The binder covered a mostly helical surface of a GNAT family acetyltransferase from Stigmatella, where alanines, leucines and phenylalanines formed a nonpolar patch bordered by charged side chains. The binder itself was a helical miniprotein of 83 residues.

Target sequence: MGDSAGEFEIITATHPWQVQQARTLILEYAAALGIHLDFQDFTREMNAFPADYAPPGGCLFIATGDHGPGGCAGLRPLTPGVCEMRRLYVRSRHRQQGLGQRLALAVIAEARARRYTSMRLDTLPTMHIAIGLYRSLGFQPAAPSGTSAPEGALFFELKL

Starting binder sequence: MTKEELIDVIVEVFKERGVEPKSKEEALDIFIKLRKEYAKEENEEGEDYIMTKEQLVEQLIAFNNPEAIAIMANRLLDWAEEQ

The predicted pose of the binder on its target:
């Protein structure tokens, strides 16, 4: 068992059941943080899930464990050569055990395998641990893009 | 959604899980308390950020997603049983 976060394994969500697990986690995350995501884009994404995370341009990862999933992360295309990491979420009791880093690294590795040249993300300024993680992975502050990011979001970019 | 609709979602989950609050307002109070305790674990290494009950209720109303609220209510009850 090659784990840094205990008993979790990071897998690509390919089976419909796995895709549904990721969808449930994303809904849980949005509700738990109280982020206002009732924009048409969020609703459309959830109703058509896996949406932009579907092959060939996108991908979903889940952390699977004996007692249910511990977290998720998604990769989606933005423009030619540019992708976005989205919906990085780890259930609170599994945080600070390296799982967020493992999920983020899986997304980055997949983006490189698919020959994306850069990866963007957005996050809230109050997400200090996540921001620390992103900087440790080489993400740098970037200009806002015209996506449906929450108000006040910070943007980051990683050269792949 | 309205506050009443939010409370109805919470009550339905509690009923399904065998939780019997004394009133609809108590159901909301239990939910908010659990959510605040659950959220505290996310900020353990930094200064605590604690929203008021009113702020949380307004965010949930604006979020307007009964499915996500029901999922969170169930998760909070699971979490509480683990404590």

All structures and outcomes here were computed from models of the interface, and none was measured. Each candidate carried one or two swaps and was compared with the template, meaning the best design up to that point. Residues belong to the binder unless identified as the target's.

## Candidate 1: position 82

The first swap was E to K at position 82, near the end of helix 4, where the glutamate had no steady contact with the target. Predicted affinity fell, and the starting design remained the template. The model could not place the candidate with confidence. Target R93 lay nearby, so the charge reversal may have introduced repulsion.

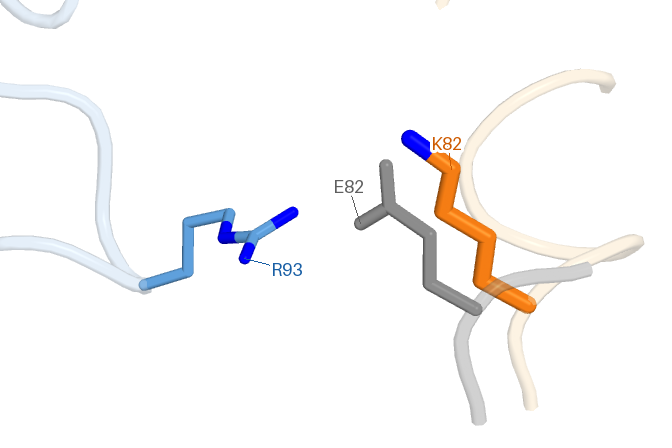
E to K at position 82 near target R93, with the old side chain in gray, the new one in orange and the target in blue. In every panel, a dashed line is a polar contact in that particular model; the text goes by what most predictions agree on, which may be fewer bonds.

## Candidate 2: positions 42 and 59

This candidate combined E to V at position 42 with Q to S at position 59. E42, in helix 2, had formed a salt bridge with target R95, while Q59, in helix 3, had rested against target G34. The modelled interaction got weaker, and both swaps were dropped. No reliable binding arrangement emerged. Valine cannot form a salt bridge and serine has less reach than glutamine, so either could have been responsible.

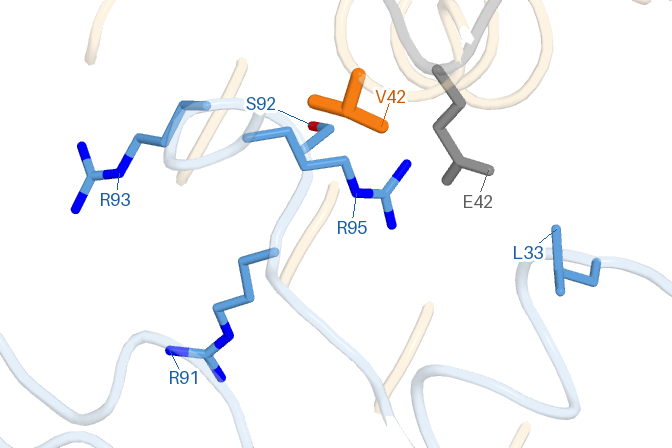
E to V at position 42, overlaid on the template's pose, with target L33, S92, R93 and R95.

## Candidate 3: position 38

Y to R at position 38 replaced a helix 2 tyrosine that only grazed target E28, A32, Y89 and S92. The swap lowered predicted affinity and was not kept. With the binder's placement uncertain, no new contacts could be read. A flexible, charged side chain may have suited this partly nonpolar spot less well than a ring.

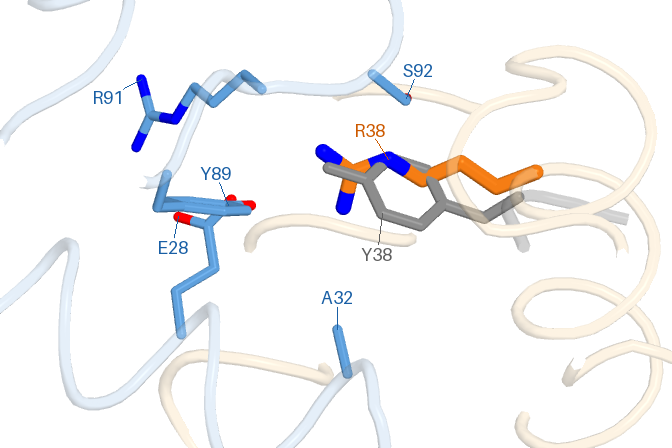
Y to R at position 38, overlaid on the template's pose, with target E28, A32, Y89 and S92.

## Candidate 4: position 67

In helix 4, E to W at position 67 replaced a glutamate that formed a salt bridge with target R23 and lay against target L27. Predicted affinity fell, so E67 stayed. The model found no convincing fit for this candidate. Tryptophan cannot supply a negative charge for the arginine, and its bulk may also have been hard to accommodate.

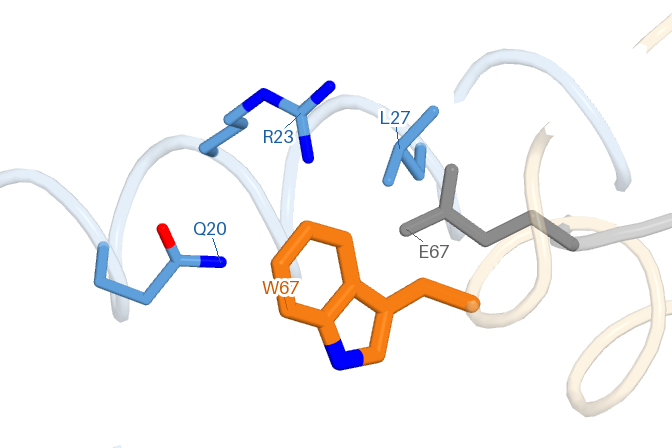
E to W at position 67, with target Q20, R23 and L27.

## Candidate 5: positions 65 and 72

N to H at position 65 came with M to A at position 72. N65, in the loop before helix 4, had brushed target L27 and F42, and M72, within that helix, had sat against target A31 and A32. The modelled interaction got much stronger, and this candidate became the template.

H65 now rested on target T43, A72 retained contact with both target alanines, and Y38 gained packing against target L33. A small residue facing the alanines may have let the helices settle together, while histidine may have given the loop a better foothold. Because the swaps came together, neither could claim the gain alone.

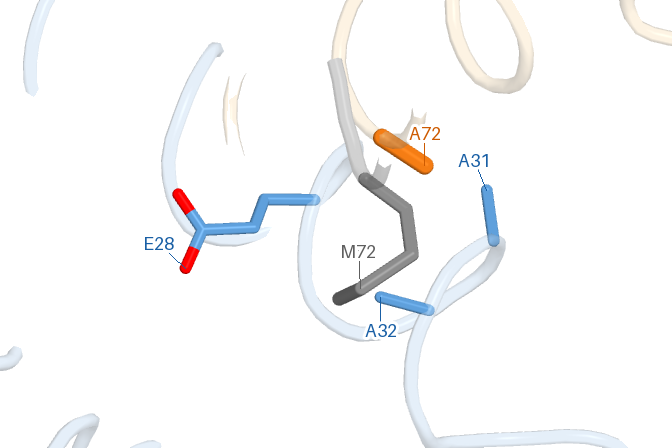
M to A at position 72, with target E28, A31 and A32.

## Candidate 6: position 65

H to S at position 65 exchanged the loop histidine that lay on target T43. Predicted affinity fell, and the template kept H65. Serine made no lasting contact, and although E42 gained a salt bridge and a backbone hydrogen bond with target R95, these did not compensate. Serine was probably too short to stand in for the ring, which suggested that histidine contributed something of its own.

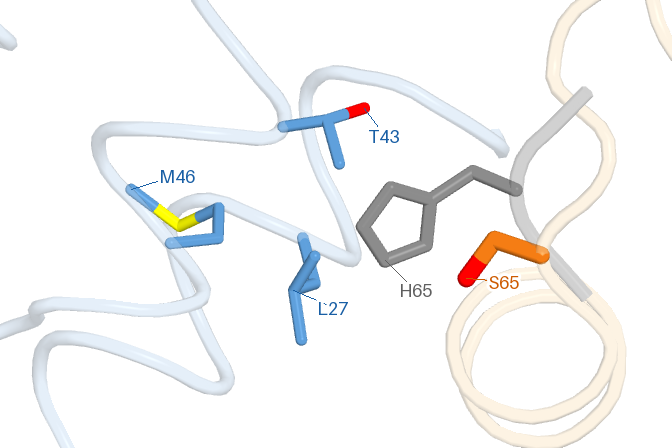
H to S at position 65, with target L27, T43 and M46.

## Candidate 7: positions 48 and 72

Here the swaps were D to V at position 48 and A to L at position 72. D48, in a loop, had made only glancing contact with target H36, whereas A72 had nestled against target A31 and A32. Predicted affinity fell sharply, and neither swap was retained.

V48 had no steady partner, and L72 met only target A31. The binder shifted, parting Y38 from target A32 and L33, and A62 from target F39, though H65 reached target F42 and E82 paired with target R93. Leucine may have wedged the helices apart, but an effect of the loop swap could not be excluded.

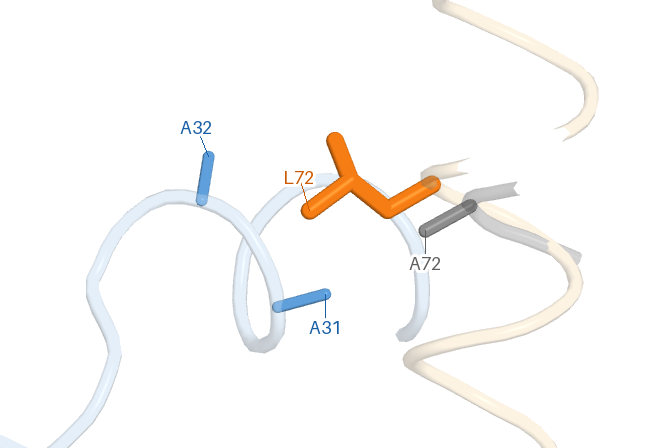
A to L at position 72, with target A31 and A32.

## Candidate 8: positions 65 and 75

H to Q at position 65 was paired with R to W at position 75. H65 had touched target T43. R75, in helix 4, had formed a salt bridge with target E28 and lain against both it and target R91, close to the like charges of target R91 and R95. The result was a much weaker modelled interaction, leaving the template unchanged.

Q65 hydrogen-bonded to target T43, and W75 spread across target E28, R91 and R93. Salt bridges appeared at E42 and E82, while E45 lost contact with target M127. Losing the charge pair with target E28 plausibly outweighed the additions, although removing the histidine may also have cost something.

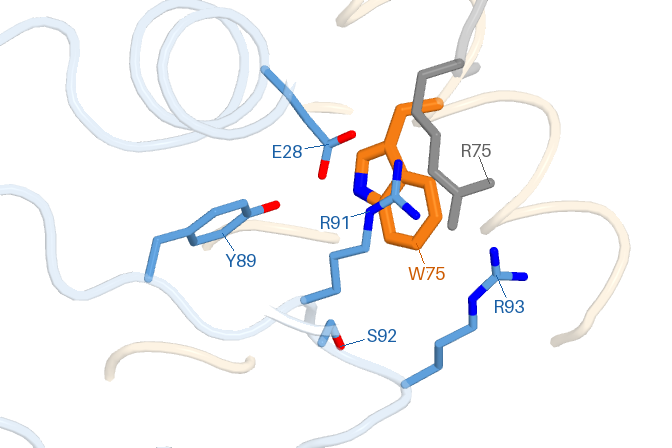
R to W at position 75, with target E28, R91 and R93.

## Candidate 9: position 38

Y to T at position 38 replaced a tyrosine that, in this template, hydrogen-bonded to target E28 and leaned on target A32 and L33. Predicted affinity fell steeply, so the tyrosine stayed. Threonine made no steady contact, and the binder moved. H65 picked up target F42, but E45, A62 and A72 lost target M127, F39 and A31, respectively. The long aromatic side chain probably helped to position the whole binder.

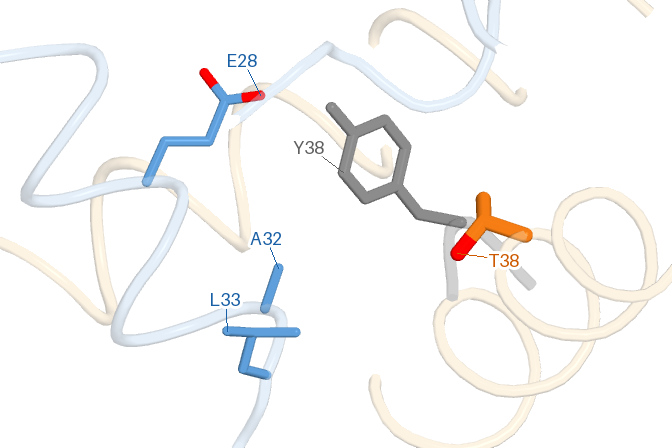
Y to T at position 38, with target E28, A32 and L33.

## Candidate 10: position 61

I to V at position 61 shortened a helix 3 side chain that had no steady contact with the target. Predicted affinity rose, and the new template carried V61 along with H65 and A72. Valine did not engage the target either, so the contacts did not explain the gain. An adjustment of the binder's internal packing was one possibility.

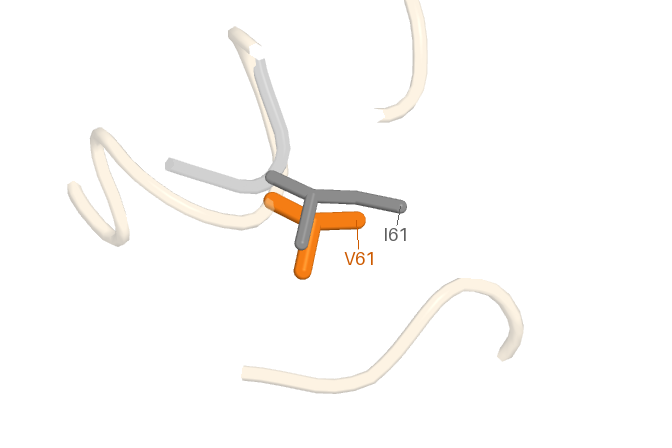
I to V at position 61, with no target residue near enough to be drawn.

## Candidate 11: position 75

The swap R to N at position 75 replaced the arginine that formed a salt bridge with target E28 and lay alongside target R91. The modelled interaction got far weaker, and R75 was retained. The candidate could not be placed reliably. Asparagine, like the earlier tryptophan, carries no charge, suggesting that a long, positive side chain reaching target E28 was worth any repulsion from target R91.

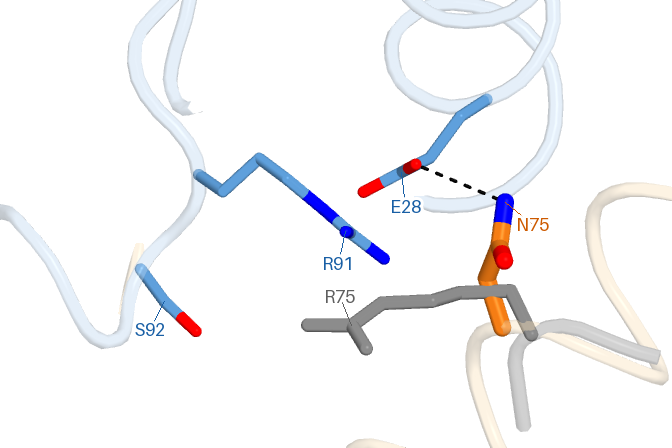
R to N at position 75, with target E28, R91 and S92.

## Candidate 12: positions 38 and 45

Y to W at position 38 accompanied E to V at position 45. Y38 had covered target A32 and L33, and the loop residue E45 had rested on target I129. A large fall in predicted affinity followed, and both swaps were discarded.

W38 held on to target A32 but not L33, and V45 merely skimmed target T126. The hydrogen bond from R35 moved from the backbone of target A31 to that of A32, and F63 lost target A30. The larger ring may have disturbed the fit along this target helix, though its effect could not be separated from the valine's.

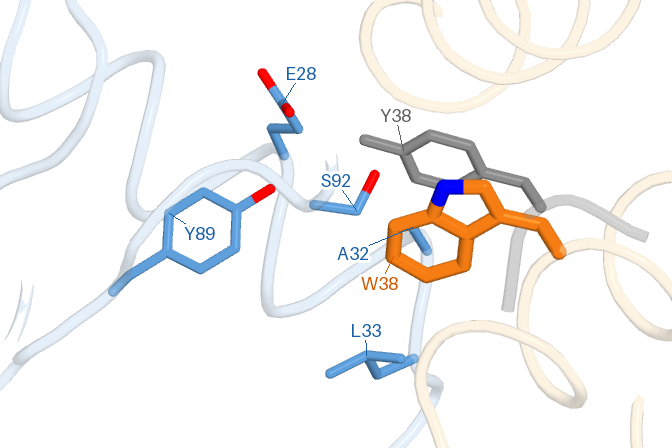
Y to W at position 38, with target E28, A32, L33 and Y89.

## Candidate 13: positions 35 and 68

This candidate carried R to Y at position 35 and A to L at position 68. R35, in helix 2, had hydrogen-bonded to the backbone of target A31 and touched target A32. A68, in helix 4, had sat against target L27. The modelled interaction weakened greatly, and the template stood. No trustworthy arrangement was predicted. Loss of the hydrogen bond, crowding at target L27, or both could have been the cause.

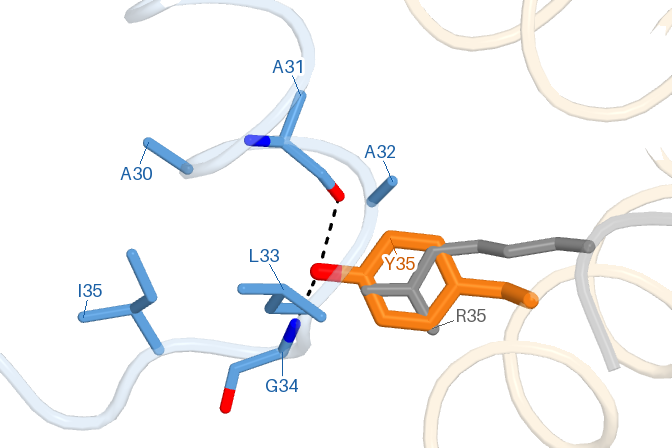
R to Y at position 35, with target A30 through I35.

## Candidate 14: position 38

Y to L at position 38 put a branched, nonpolar side chain where the tyrosine had met target A32 and L33. Predicted affinity fell a long way, and the swap was dropped. Leucine reached only target L33, while H65 moved from target T43 to target L27. Hydrophobicity alone seemed insufficient. Together with the arginine, threonine and tryptophan candidates, this pointed to a preference for tyrosine's particular size and shape.

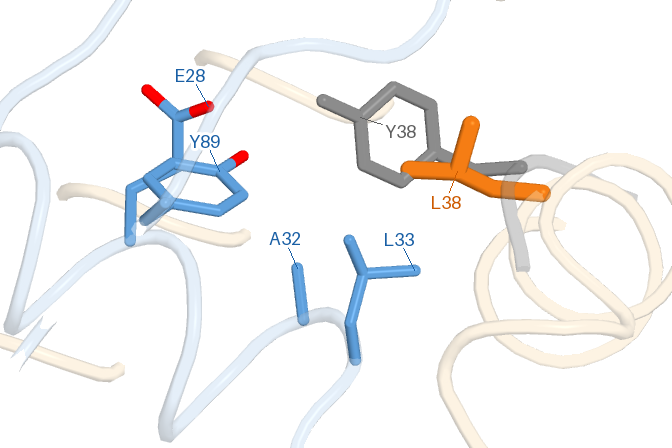
Y to L at position 38, with target E28, A32, L33 and Y89.

## Candidate 15: position 63

In helix 3, F to V at position 63 replaced a ring seated among target A30, A31, F39 and F42. The modelled interaction became much weaker, so F63 stayed. Valine only brushed target A30, F39, F42 and T43, and H65 again traded target T43 for target L27. The smaller side chain probably left this nonpolar patch underfilled and gave up favorable contact between aromatic rings.

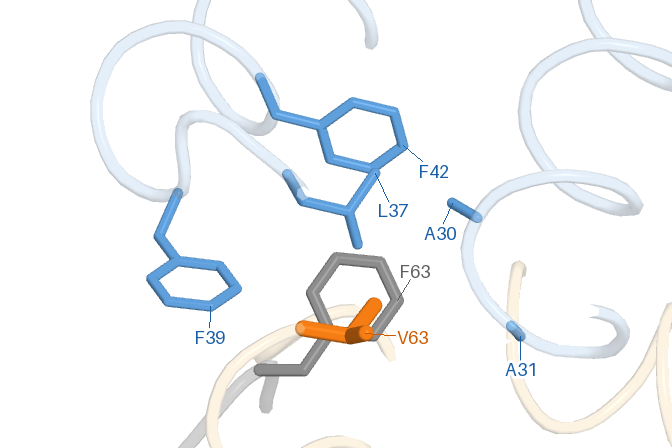
F to V at position 63, with target A30, A31, F39 and F42.

## Candidate 16: positions 35 and 45

R to V at position 35 was combined with E to W at position 45. R35 had bonded to the backbone of target A31 and lain against target A32, while E45 had touched target I129. Predicted affinity fell heavily, and neither swap went forward. The model gave no dependable placement. Valine's side chain cannot donate a hydrogen bond, and tryptophan added bulk to the loop, but this candidate could not distinguish the two effects.

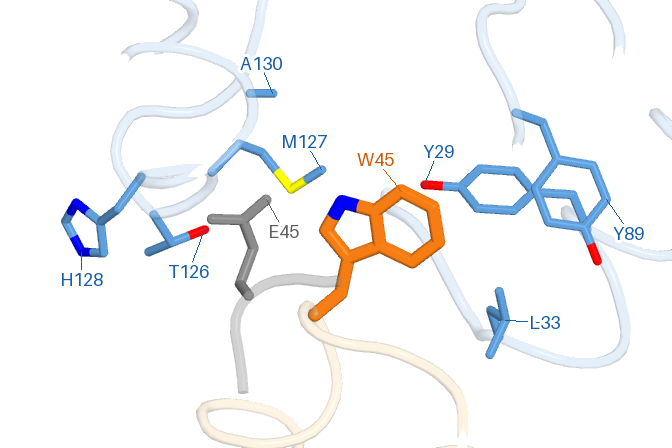
E to W at position 45, overlaid on the template's pose, with target L33, T126, M127 and H128.

## Candidate 17: position 35

R to V at position 35 was then made alone, replacing the same arginine at target A31 and A32. The modelled interaction got far weaker, and the template kept R35. The binder's position was again uncertain, so this swap was enough to do serious harm without the tryptophan. Arginine probably suited the site because it could reach a backbone carbonyl near the end of the target helix, where such groups often lack hydrogen-bond partners.

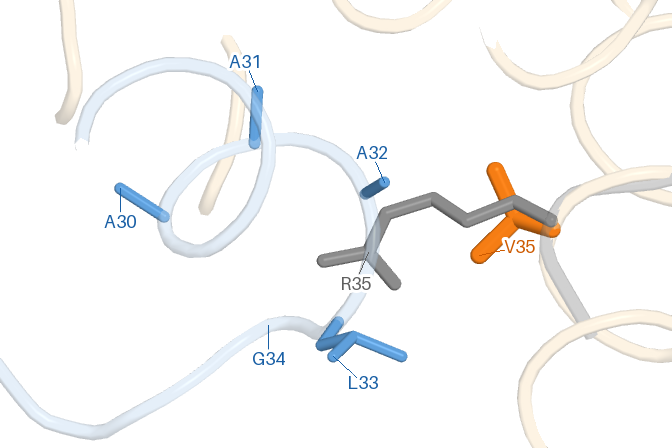
R to V at position 35, overlaid on the template's pose, with target A30 through G34.

## What the predictions favored

The best design was candidate 10, which carried I to V at position 61, N to H at position 65 and M to A at position 72. Its predicted affinity was far above that of the starting design, and its interface was modelled with confidence.

Final binder sequence: MTKEELIDVIVEVFKERGVEPKSKEEALDIFIKLRKEYAKEENEEGEDYIMTKEQLVEQLVAFNHPEAIAIAANRLLDWAEEQ

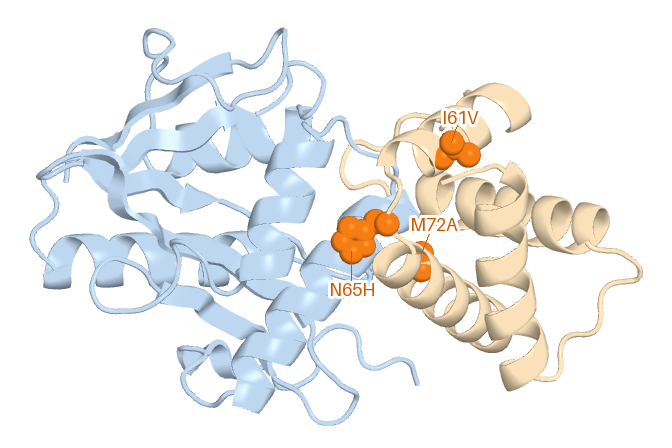
The whole final complex, with the target in pale blue, the binder in pale orange and the side chains that differ from the start as orange spheres.

The predictions favored a binder fitted closely around the target helix bearing L27 through L33. Single swaps gave the clearest support to four binder residues: an arginine at 35 to reach the backbone of target A31, a tyrosine at 38 to cover target A32 and L33, a phenylalanine at 63 to fill the patch at target F39 and F42, and an arginine at 75 to pair with target E28. A glutamate at 67 facing target R23 was also preferred, as was histidine over serine at 65 and, for unexplained reasons, valine over isoleucine at 61. Alanines appeared to suit positions 68 and 72, although that evidence came only from paired swaps.

The changes to avoid, by these predictions, were shrinking the aromatic residues at 38 and 63, removing the charged side chains at 35, 67 and 75, and reversing the charge at 82. Added bulk at 38, 68 or 72 was probably unfavorable too, since the binder already lay close against the target helix there.